# Nanobody design against a cyanobacterial aspartate kinase

Target, aspartate kinase from unclassified Cyanobacteriota (possibly one domain): MSLIIQKYDQAYLESVEKIRTVASHICQTVKAGNSVVVVAPVMAEMTARWIGFADEISTNSYLRERNMIIAAGEQVAIALLSMALQELGQPAISLTNYQIGIITEAEYMDPLSLNIQTERIERYLNEEKVVVLTDFHNLTTTENIEIWPLEQGVIDASTDAFIIALSAKLQANHCEIYTDKCGLFTAYPQILPNIRL

Starting nanobody, numbered sequentially along the chain: QVQLQESGGGLVQAGGSLRLSCAASGSTLKYYTMGWYRQAPGKEREFVAAITYNGKTNYADSVKGRFTISRDNAKNTVYLQMNSLKPEDTAVYYCAVRSILYPYRLYWGQGTQVTVSS

All structures here are predictions, and computation rather than experiment decides whether a mutation strengthens, weakens or maintains binding.

## G26D + N58F + R98W

These mutations alter one residue in each CDR of the starting nanobody, which has no reliable pose and hence no known contacts. The variant is inferior by the score. It also lacks a reliable pose, so no structural explanation is available, and the start remains the baseline.

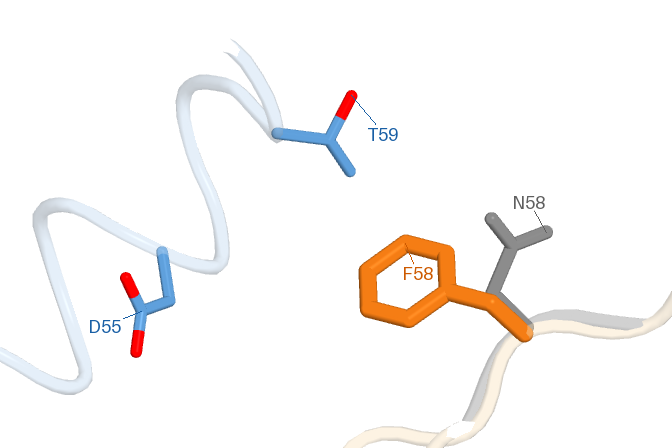
N58F near target D55 and T59, with the earlier binder superimposed on the variant's pose (old side chain gray, new orange, target residues blue). Throughout, dashed lines are the polar contacts of just the one model drawn; only those that persist from model to model count as bonds in the text.

## A50Y + Y102R

Neither A50 in CDR2 nor Y102 in CDR3 has established contacts. The modelled interaction gets stronger, and this variant becomes the baseline. A pose emerges: Y50 rests against target W148, while R102 forms a salt bridge with target D135 and a hydrogen bond to the A157 backbone. Aromatic packing and charge pairing could both contribute.

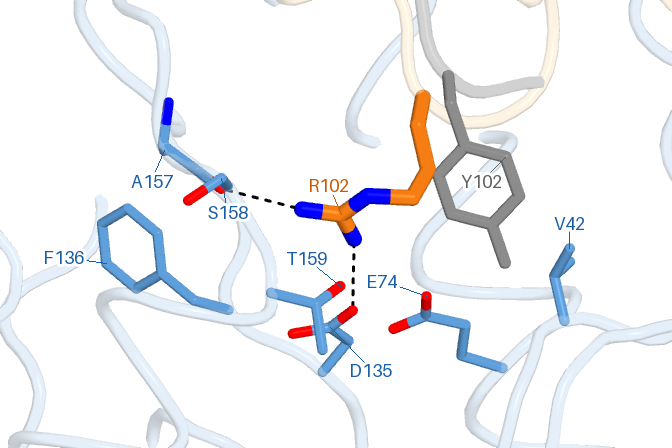
Y102R with target D135, A157 and their neighbours.

## Y50Q + R98V + L101I

Y50 contacts target W148. In CDR3, R98 hydrogen-bonds to the target's I147 backbone and lies against W148 and L150, while L101 touches target V42, A44 and T47. The variant is far inferior by the score. No dependable pose remains, perhaps because two contact patches are disturbed at once.

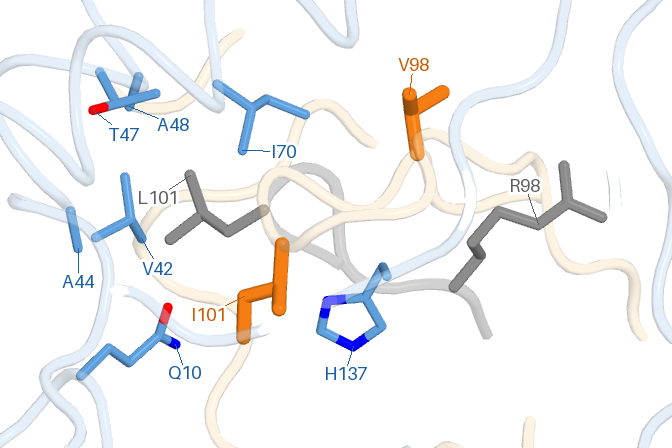
L101I and R98V, shown with target V42, A44, T47 and H137.

## L101D

Here only L101 changes, the leucine against target V42, A44 and T47. The modelled interaction gets much weaker. The binder can no longer be placed with confidence, probably because a carboxylate is costly to bury against this largely nonpolar patch.

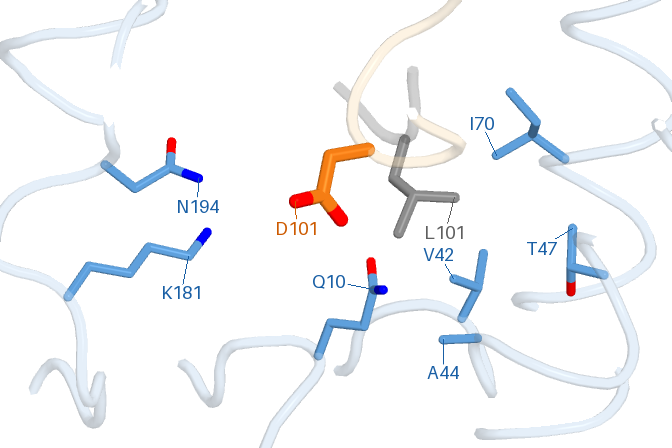
L101D with target Q10, V42, A44 and T47.

## Y53H

Y53 in CDR2 touches the helical target residue A48 and hydrogen-bonds to its backbone. Histidine proves superior by the score and joins the baseline. H53 keeps both interactions and adds target I51, suggesting that a smaller ring fits the helix better. Binder K56 also gains a hydrogen bond to the target's D55 backbone, although binder Y37 loses contact with target P149 and R98 loses its bond to target I147.

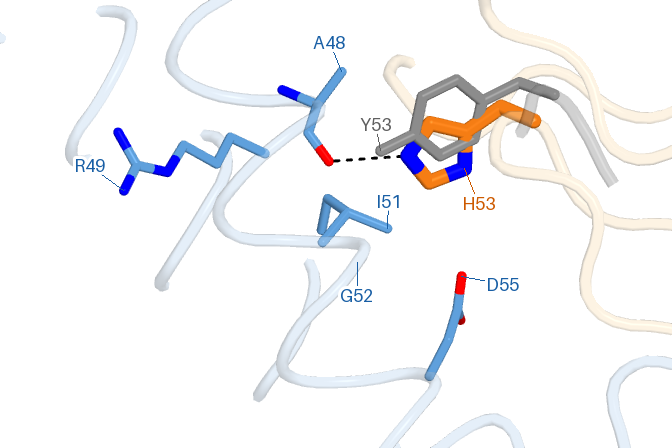
Y53H beside target A48, I51 and D55.

## Y104N

Y104 in CDR3 hydrogen-bonds to target N67 and lies against N67 and D156. The modelled interaction is essentially unchanged, and the baseline keeps tyrosine. N104 only grazes target L63 and E151, while the binder's G26 backbone gains a hydrogen bond to target K181. Either the tyrosine contributes little or the new bond offsets its loss.

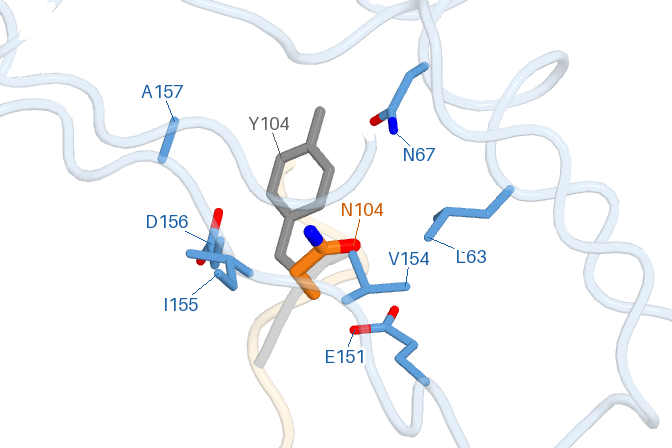
Y104N among target L63, N67, E151 and D156.

## H53T + L101T

Threonine replaces both H53, which contacts target A48 and I51, and L101, which contacts target V42, A44 and T47. By the score, the result is greatly inferior. The pose becomes uncertain, possibly because these short, polar side chains cover too little nonpolar surface.

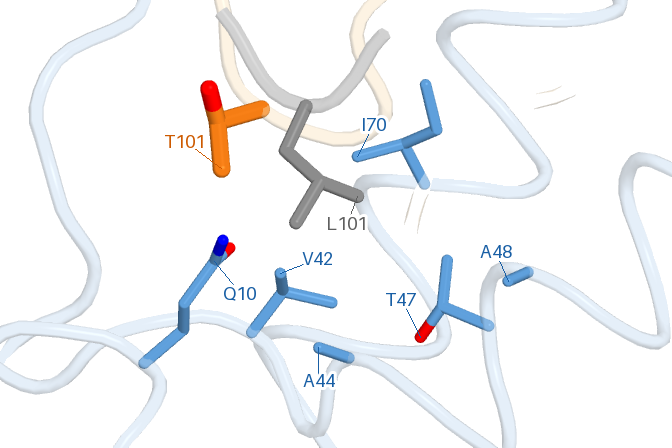
L101T with target V42, A44, T47 and A48.

## H53W

H53 holds a hydrogen bond to the target's A48 backbone and touches A48 and I51. With tryptophan, the modelled interaction gets weaker. W53 still meets A48 but loses both the bond and I51. As with tyrosine, the larger ring seems to fit less well than histidine.

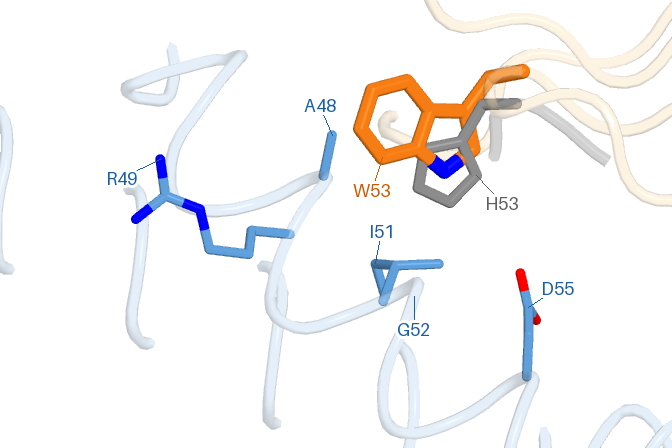
H53W beside target A48, R49 and I51.

## Y31F + L101E

Y31 in CDR1 lies along target A44, E45 and A48, adjoining the patch under L101. The variant is far inferior by the score. It has no trustworthy pose. Given the L101D result, the new charge is the likelier cause, though Y31F may contribute.

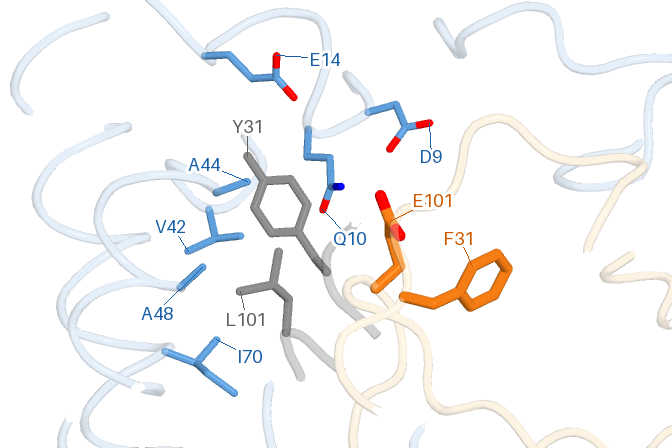
L101E and Y31F near target V42, A44 and A48, with the variant superimposed on the earlier pose.

## Y50F + L101Q + P103F

In the current baseline, Y50 only brushes target T59, L101 covers its usual patch, and P103 in CDR3 rests on target L63 and I70. The modelled interaction weakens. The binder adopts a different pose, with F50 on target T59 and Q101 on H137. F103 meets target N67, N138 and L139, and its backbone hydrogen-bonds to N67. These contacts apparently do not replace the original nonpolar ones.

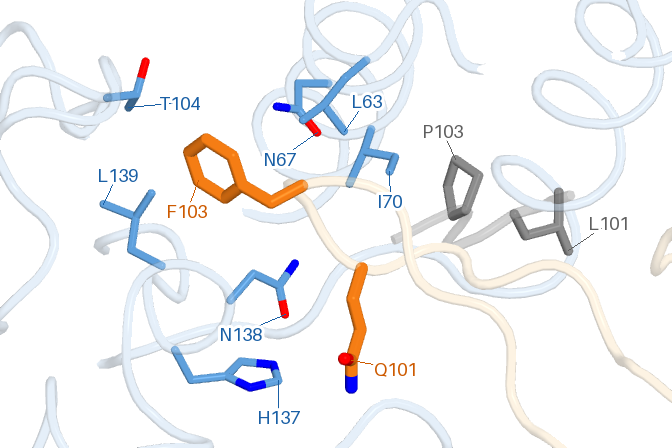
P103F and L101Q near target N67, H137 and N138, with the earlier binder superimposed on the variant's pose.

## R105K

R105 in CDR3 has no persistent contact with the target. The variant is equivalent by the score, so arginine stays. Lysine makes no lasting contact either, as expected for a charge-preserving swap at the edge of the interface.

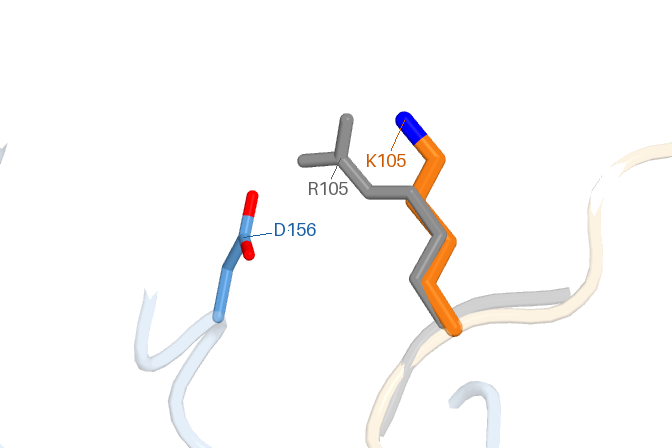
R105K near target D156.

## Y50A + H53W + R105K

Y50 grazes target T59, H53 contacts target A48 and I51, and R105 has no regular partner. The modelled interaction becomes much weaker. In a shifted pose, A50 has no stable contact, W53 meets target A48 and R49, and K105 reaches target E151. R102 gains a hydrogen bond to target H137, but K56 loses its bond to target D55 and Y104 its packing on target N67. The drop exceeds that of H53W alone and R105K alone is neutral, which implicates Y50A or the combination.

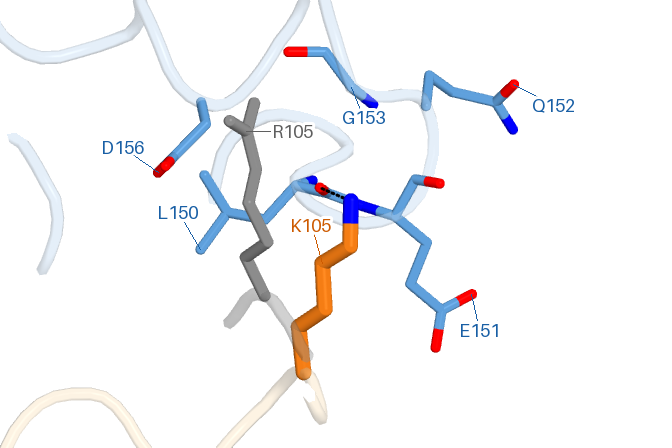
R105K with target L150, E151 and D156.

## Y31N

Y31 spans target A44, E45 and A48. Asparagine is far inferior by the score. N31 hardly reaches A44 and A48, the pose shifts, and L101 slips off target V42. A large ring here probably helps seat the neighbouring CDR3 as well as covering the helix.

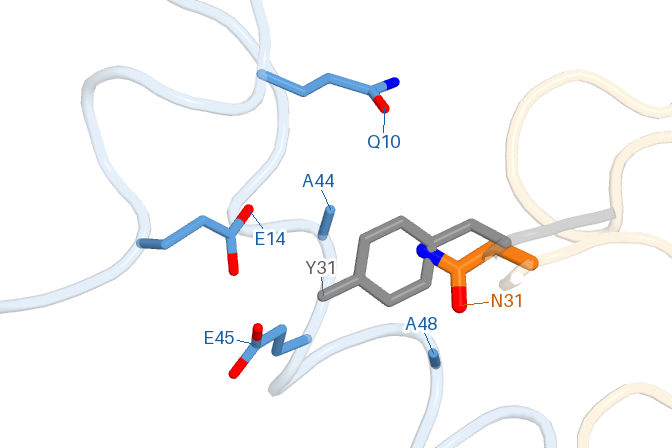
Y31N beside target A44, E45 and A48.

## Y31F + G35D

Y31 again starts on target A44, E45 and A48, while G35 in CDR1 has no consistent target contact. The modelled interaction gets weaker. In a different pose, F31 touches target E45 and R49, and D35 finds no partner. The lost hydroxyl could matter, or aspartate could disturb the nanobody where glycine sat; the pair cannot separate these possibilities.

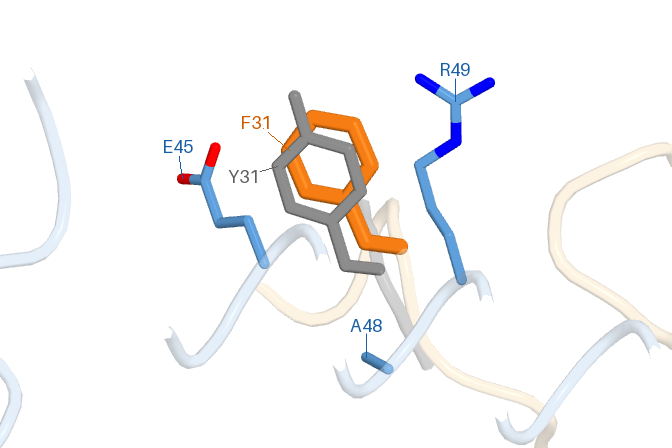
Y31F near target E45, A48 and R49, with the earlier binder superimposed on the variant's pose.

## Y31W + S99N + L101F

Y31 and L101 share the target surface from V42 to A48, while S99 in CDR3 makes no sustained contact. The variant is superior by the score and becomes the baseline. W31 keeps the tyrosine's partners, and N99 stays out of contact. F101 retains target V42, A44 and T47 and adds Q10, A48 and I51, while binder K56 now lies against target D55. Broader nonpolar coverage is a plausible reason, though no mutation is tested alone.

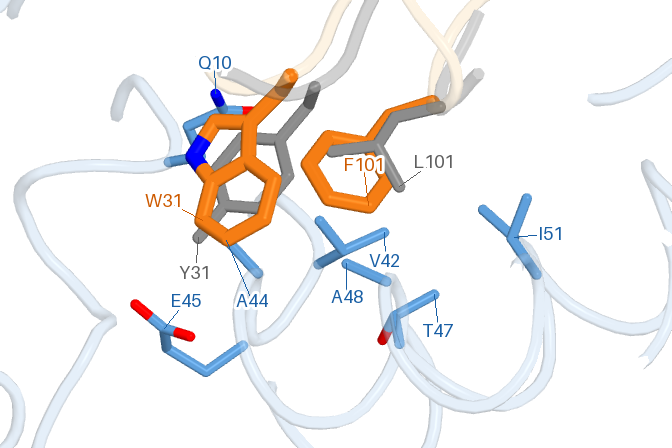
L101F and Y31W with target Q10, V42, A44, E45, T47, A48 and I51.

## R105W

R105 now lightly touches target V154 and D156. The modelled interaction gets far weaker. W105 settles on target I147 and the pose shifts: Y50 gains a hydrogen bond to the target's T59 backbone, while Y104 loses its bond to target N67. Since lysine is tolerated earlier, the bulky ring or the lost positive charge may be responsible.

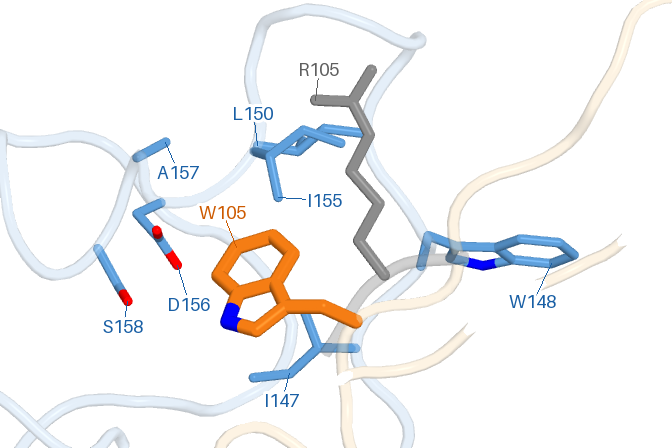
R105W with target I147, W148 and D156.

## The resulting design and what the target favors

The best design carries Y31W + A50Y + Y53H + S99N + L101F + Y102R. It is far superior to the start by the score, with a moderately confident predicted interface.

Final sequence: QVQLQESGGGLVQAGGSLRLSCAASGSTLKWYTMGWYRQAPGKEREFVAYITHNGKTNYADSVKGRFTISRDNAKNTVYLQMNSLKPEDTAVYYCAVRNIFRPYRLYWGQGTQVTVSS

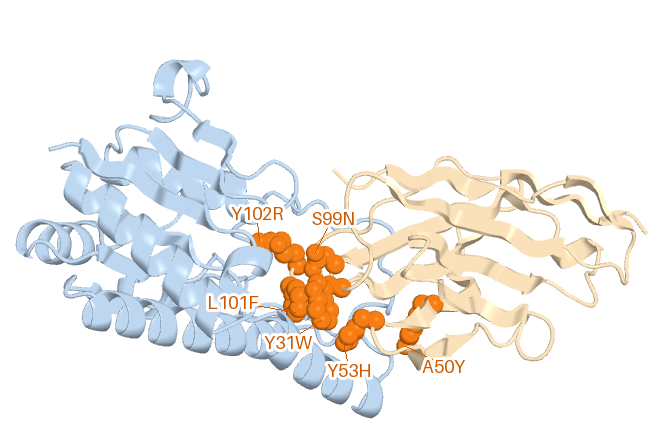
The final complex, with the target pale blue, the binder pale orange and the side chains that differ from the start as orange spheres.

The predictions favor broad nonpolar coverage of the target surface from V42 to I51. That means a large aromatic at binder position 31, leucine or phenylalanine at 101, and a compact histidine at 53 that hydrogen-bonds to the target's A48 backbone. Binder I100 adds packing, and K30 forms a salt bridge with target E45.

Target W148 is a second anchor, surrounded by binder T33, Y37, F47, Y50, A96 and L106, with R98 bonded to the adjacent I147 backbone. Binder P103 covers target L63 and I70. R102, introduced only together with Y50, ends up against target D156 and hydrogen-bonded to T159, though close to the like-charged K7.

The models tolerate asparagine at binder position 104 and lysine at 105. They disfavor asparagine at 31, tryptophan at 53 or 105, and aspartate at 101. Every other variant with a polar residue at 101 is also inferior by the score, as is every variant that replaces Y50, although those carry additional mutations.